Reshaping an antibody interface against MurR

The starting design is an antibody Fv that sits against a largely helical stretch of MurR, an HTH-type transcriptional regulator from Lysinibacillus. Nothing here has been measured: all structures and binding effects are model predictions.

Target: MNLLDRMRDQFHSFTEKEQVIASYIIQRTSIQNENITVLAKELNTSPATITRFCKKVGCKSFIEMKMELERGAAIHKSLNNQRT

Starting design: VH: EVQLQESGPSLVKPSQTLSLTCSVTGDSVTNRAWSWIRKFPGNKLEYMGYITRSGKTAYHPSLKSRISITRDTSKNQHYLQLSSVTTEDTATYYCANTDGDYWGEGTLVTVSA VL: DIVLTQSPATLSVTPGDSVSLSCRASQSVDSNLHWYQQKSHESPRLLIKYASTLQSGIPSRFSGSGSGTDFTLSINSVETEDFGMYFCQQDYRDPFTFGGGTKLEIK

Computed backbone of the complex, before any changes:
């Protein structure tokens, strides 16, 4: 189960702040340009809160979460190219 | 390709406001966070601040009373304003995306009476 | 503020030498430490992102390592085009900060 599916499955168990973070990530076409401190500024929260959220969804850090999201996007694009 | 170009005056008098424009091509100004960085004589870099995708700002504490970073989505530009300049503000000013992979060419601003 | 201390301040080498540049943070920045090169009259160029990720178009003789507070940029077999300034930069906490730089110069 990919990371976005884990976030969607857990969504109702998230706190209000966690739901804000999850919704932002789910609604974006890419998170690769996101920095943890910049994102905390965007979401009116702290980098510590974002780190705790990352761990809750199974990532060791925000950097790992970004890498997992990027890997999923790259795999999807590669599989589509192979089908043509 | 994203490209950035700084523009503005090269000479500013003490106590005036320094105003610089960063023109963005190849992407919308609302799709990224954008930063201003300056390089002092002596090769010291200072991260002045940034504006987020939604328009929220963060500024270096030493500048927070004098700095403003704004943007204009219709012109696809973002701006630096630095008020009450002194000769210590003489530097080369760069705009960049906050992720650091796109930089303007830089513009030297001299503050001199 | 997180202070990044780069050493040495100046490194004089002959082309072909292998070198290591140090960046130490006053508190942990996890892996939010990036390396830039700046040559005379040019804009900074991102070399390494997140301590160790080599950026597209950067020669493989560059590599980075470290996490937390101690970071290293390595150049294997320095070429003449590599001379210039090198800066580390953190974006872990506001305000974002740069190191004081290391000048790589020909011996």

H: and L: mark the heavy and light chains, numbered sequentially along each, and unprefixed residues belong to the target. CDR-H2 meets the helical residues V38, K41 and E42. CDR-L3 lies along N35, T37 and P47, while CDR-L2 reaches I63 and K66. Each variant is made from the best design so far, called the parent sequence.

The first variant is H:S54D + L:Y50W + L:D91F. H:S54 hydrogen-bonds to E42, L:Y50 rests on I63 and bonds to K66, and L:D91 bonds to N35. Predicted binding drops sharply, with no reliable pose. An acid beside E42 and the loss of polar partners for K66 and N35 are all plausible causes.

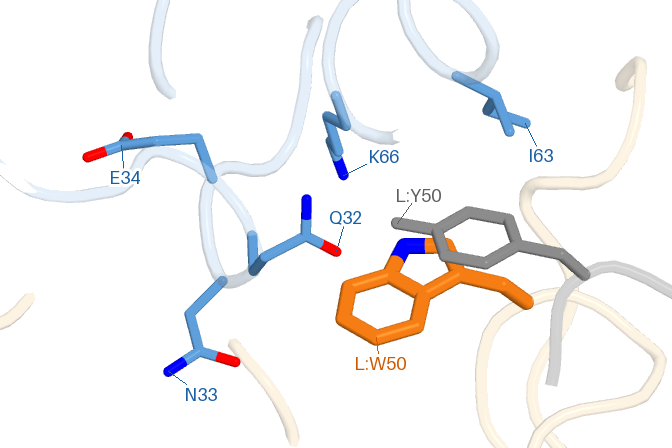
L:Y50W near N33, I63 and K66, with the old side chain gray, the new one orange and target residues blue. In every panel, a dashed line is a polar contact in that particular model; only those that persist from model to model count as bonds in the text.

Next comes H:T52N + L:Y92V + L:R93L. H:T52 lies against K41 and bonds to E42, the L:Y92 backbone bonds to T37, and L:R93 touches P47. The computed verdict is a large loss. The model cannot place this variant confidently, so contacts offer no explanation.

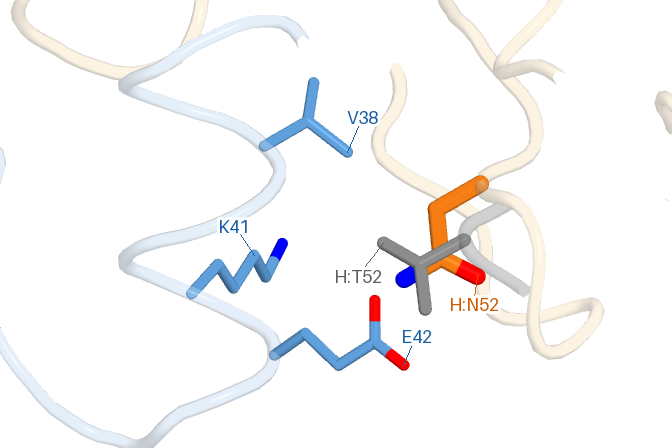
H:T52N with V38, K41 and E42.

H:Y50M + L:R93W + L:D94K replaces residues that cover V38, touch P47, and graze T37 and K41, respectively. It is worth a look because it severely impairs predicted binding. No dependable pose emerges, though removing the ring over V38 or putting lysine near K41 could be costly.

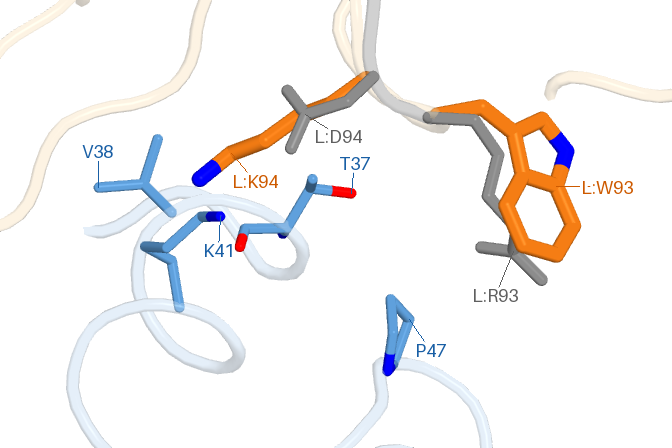
L:D94K and L:R93W laid onto the earlier pose, with T37, V38, K41 and P47.

With L:R93S alone shortening the side chain that touches P47, modelled binding holds steady. Serine only brushes T37, so the arginine's contact seems dispensable. The parent sequence stays.

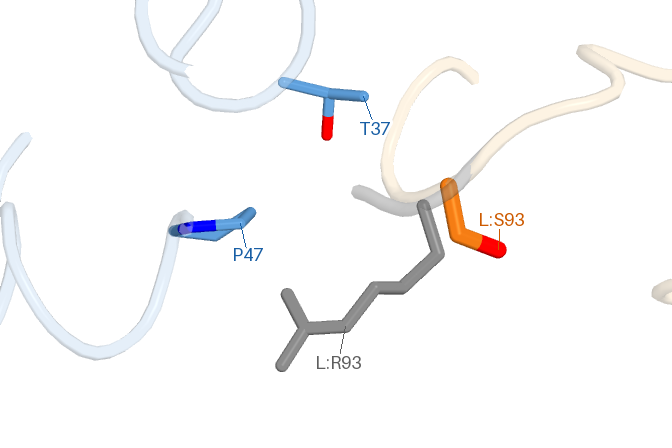
L:R93S with T37 and P47.

H:G100R adds a side chain where CDR-H3 has no consistent target contact. The predicted verdict is a gain, and this becomes the parent sequence. Arginine reaches the loop residue N33, probably using surface that glycine leaves bare, although H:K56 stops lying against E42.

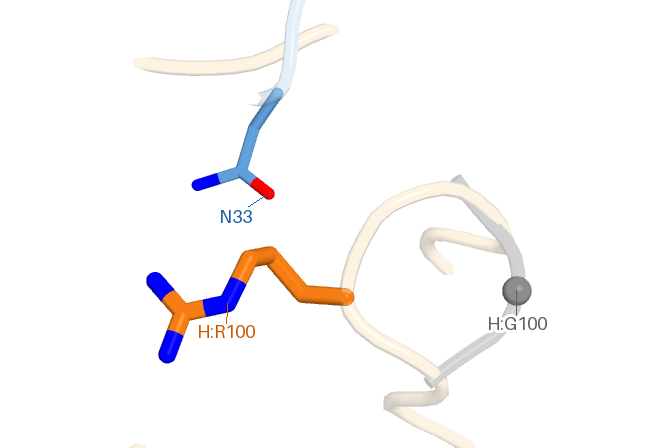
H:G100R with N33, the old binder laid onto the new pose.

L:S31R + L:F96Y alters a serine that skims I63 and a ring seated on T37 and V38. It merits attention because expected binding falls steeply. With no trustworthy pose, crowding by the arginine or the added hydroxyl is only a guess.

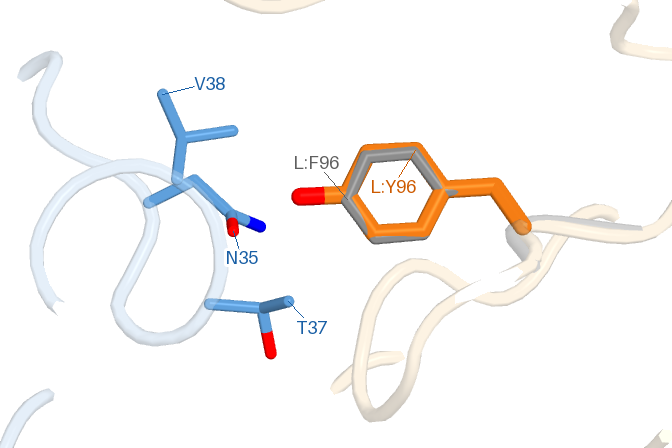
L:F96Y laid onto the earlier pose, with N35, T37 and V38.

H:Y50R + H:S54G removes the ring on V38 and the hydroxyl that bonds to E42. Binding drops heavily in the model, and the pose is uncertain. A positive charge may be a poor fit beside V38 and K41, but either mutation could be responsible.

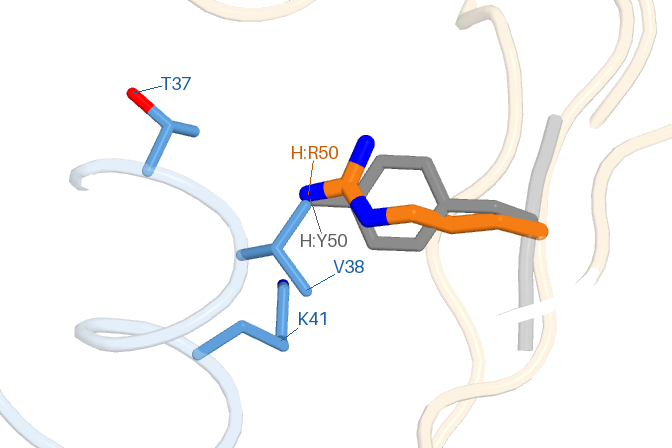
H:Y50R laid onto the earlier pose, with T37, V38 and K41.

H:Y50V + H:K56L + L:D91H changes the tyrosine on V38, a lysine that touches K41 and bonds to the E42 backbone, and the aspartate bonded to N35. The computed verdict is a large loss, without a convincing pose. Disturbing several anchors together may be too much.

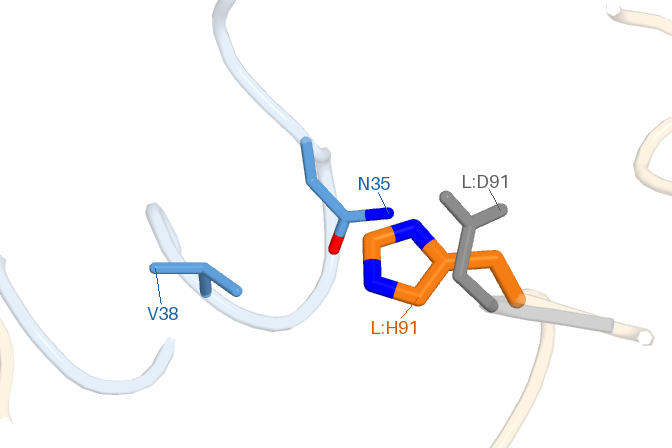
L:D91H laid onto the earlier pose, with N35 and V38.

H:K56V + H:T57L + H:D99A changes that lysine again, plus residues lightly touching K41 (H:T57) and N33 and N35 (H:D99). It is instructive because it greatly weakens predicted binding. Valine still meets K41 but cannot supply the side-chain bond to E42, and H:R100 leaves N33 as L:R93 leaves P47. These losses may outweigh a new salt bridge from L:D94 to K41.

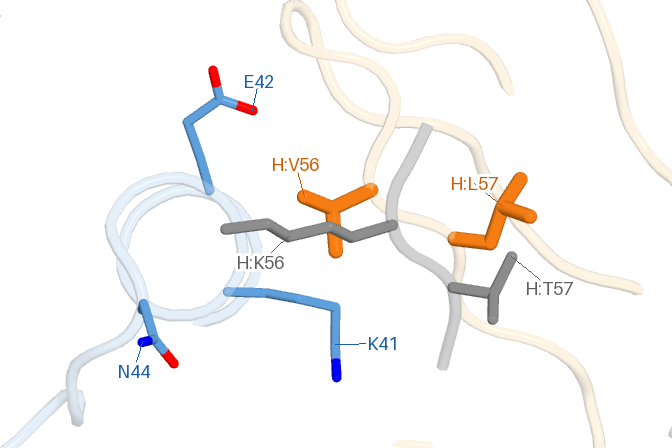
H:K56V and H:T57L with K41, E42 and N44.

H:S54N + L:R93V replaces the serine bonded to E42 and the arginine on P47. Modelled binding is about level, so neither is kept. Asparagine bonds to the E42 backbone, and valine only grazes T37. H:T52 and H:K56 lose their bonds to E42 while H:R53 gains a salt bridge to it, perhaps an even exchange.

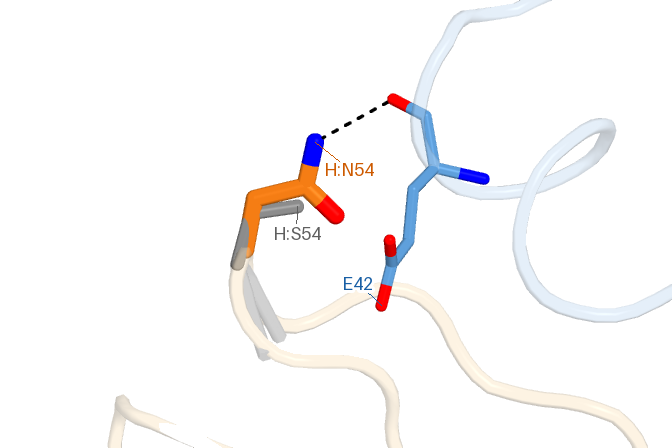
H:S54N with E42.

H:A58G + H:D99F + L:F96S changes the alanine against K41, the aspartate near N33 and N35, and the ring on T37 and V38. The predicted verdict is a large loss, and no pose is secure. Shrinking nonpolar side chains could leave gaps, while phenylalanine may not suit the polar loop.

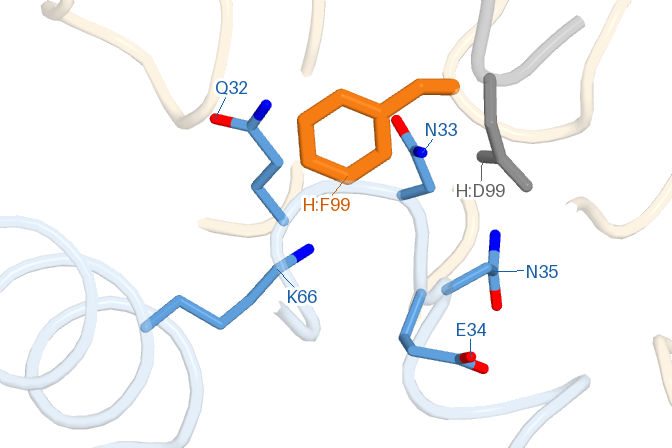
H:D99F with N33, E34, N35 and K66.

H:A33P + L:R93Y replaces an alanine just brushing V38 and the arginine on P47. The pair deserves a look because it improves predicted binding, and both enter the parent sequence. Proline settles against V38, while tyrosine only skims T37. H:R53 also gains contact with R28, and L:Y92 with I36. Closer nonpolar packing is a likely reason, though neither mutation is isolated.

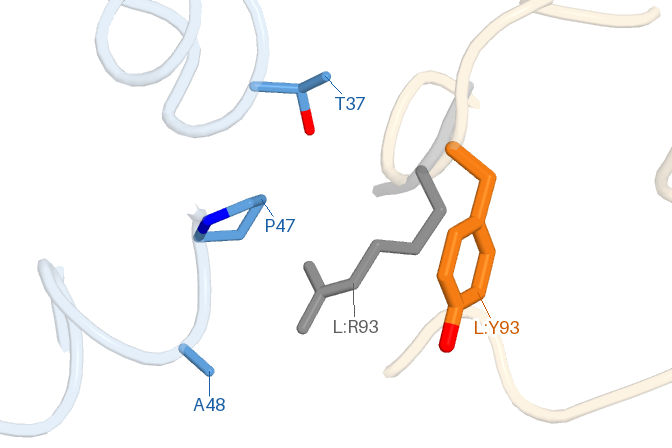
L:R93Y with T37, P47 and A48.

With L:F96M alone replacing the ring on T37 and V38, computed binding drops. Methionine keeps T37 but gives up V38, and L:D91 loses its backbone bond to N35. New heavy-chain contacts with N33 and E34 apparently do not compensate in this background.

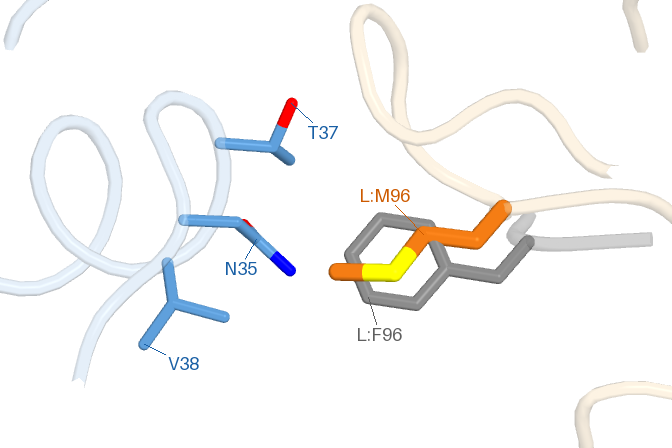
L:F96M with N35, T37 and V38.

H:A58W + H:D99E + L:F96M combines that mutation with changes to residues touching K41 and N33. The modelled verdict is neutral, leaving the parent sequence unchanged. Glutamate lies along N33, E34 and N35 and forms a salt bridge with K66, and H:R32 bonds to N33. These gains may offset methionine missing V38, looser contact with K41, and lost bonds from L:Y50 to K66 and L:D91 to N35.

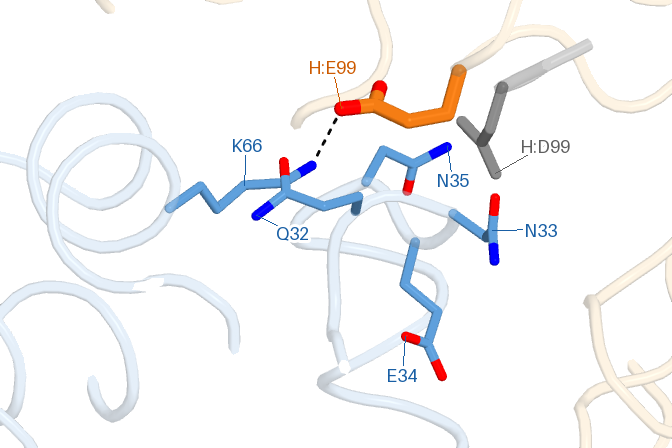
H:D99E with N33, E34, N35 and K66.

H:R32F + L:N32Y + L:F96M changes an arginine with no steady contact, an asparagine grazing N35 and I36, and the same ring on T37 and V38. It is worth examining because it improves predicted binding, and all three carry forward. H:F32 meets N33, L:Y32 covers I36, F62 and I63, and L:M96 touches N35 and T37. CDR-H1 gains further contact with N33 and E34, although L:D91 loses its bonds to N35. Since L:F96M alone is unfavorable, the new aromatics probably supply the benefit, separately or together.

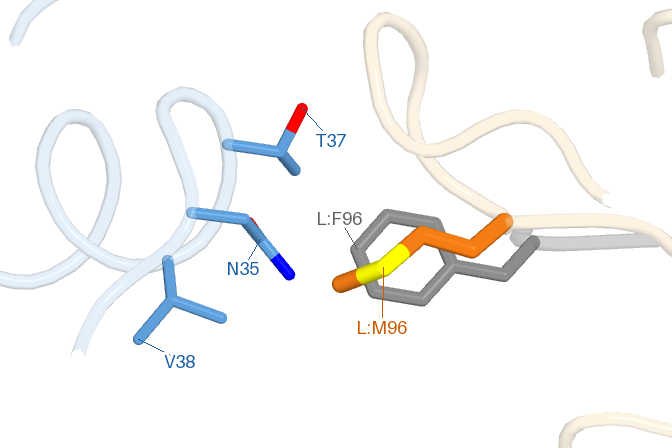
L:F96M with N35, T37 and V38.

H:T52I + L:Y50H removes hydroxyls that bond to E42 and K66, from residues also touching K41 and I63. Predicted binding drops. Isoleucine adds contact with V38 and histidine keeps I63, but both bonds vanish, and H:K56 shifts its bond from the E42 backbone to that of K41. Extra packing seems not to repay the lost polar contacts.

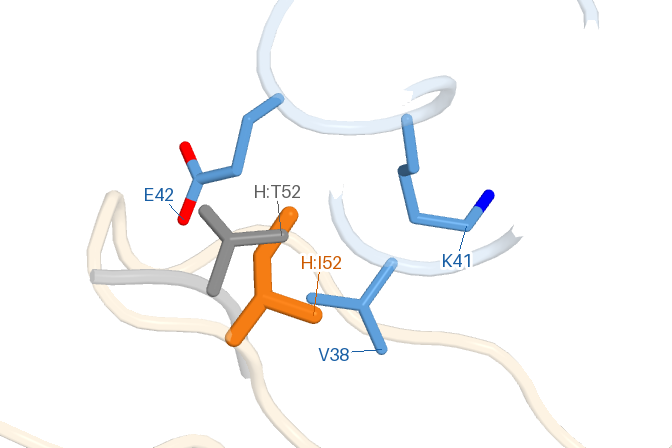
H:T52I with V38, K41 and E42.

The best design overall carries H:R32F + H:A33P + H:G100R + L:N32Y + L:R93Y + L:F96M. It has a confidently modelled interface and is predicted to bind far better than the start.

Final design: VH: EVQLQESGPSLVKPSQTLSLTCSVTGDSVTNFPWSWIRKFPGNKLEYMGYITRSGKTAYHPSLKSRISITRDTSKNQHYLQLSSVTTEDTATYYCANTDRDYWGEGTLVTVSA VL: DIVLTQSPATLSVTPGDSVSLSCRASQSVDSYLHWYQQKSHESPRLLIKYASTLQSGIPSRFSGSGSGTDFTLSINSVETEDFGMYFCQQDYYDPMTFGGGTKLEIK

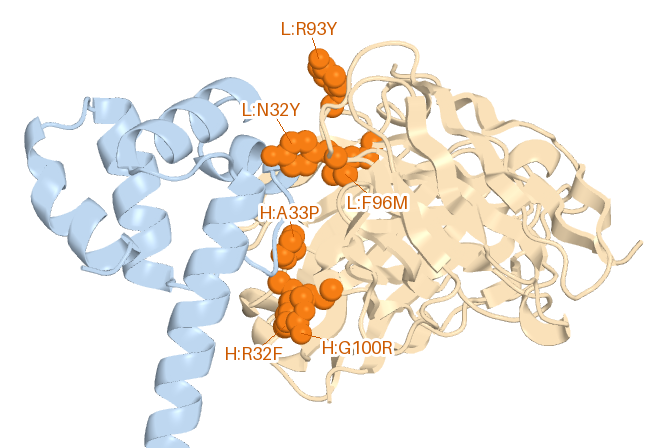
The whole final complex, target pale blue and binder pale orange, with side chains that differ from the start as orange spheres.

Against this target, the predictions favor a polar grip on E42 with close packing around it. That means small hydrogen-bonding residues at H:52 and H:54, lysine at H:56, and H:Y50 and H:P33 over V38. The loop from N33 to N35 suits a long polar residue at H:100 and an acid at H:99, which can also reach K66, with H:F32 alongside and L:D91 beside N35. The hydrophobic patch of I36, F62 and I63 suits an aromatic at L:32, while L:Y50 spans I63 and K66. L:93 tolerates varied side chains, and L:96 appears to need nonpolar bulk against T37, with methionine favored only alongside other mutations. The predictions caution against stripping the partners of E42 and K66 or replacing H:Y50 or L:D91, though that evidence comes from combined mutations.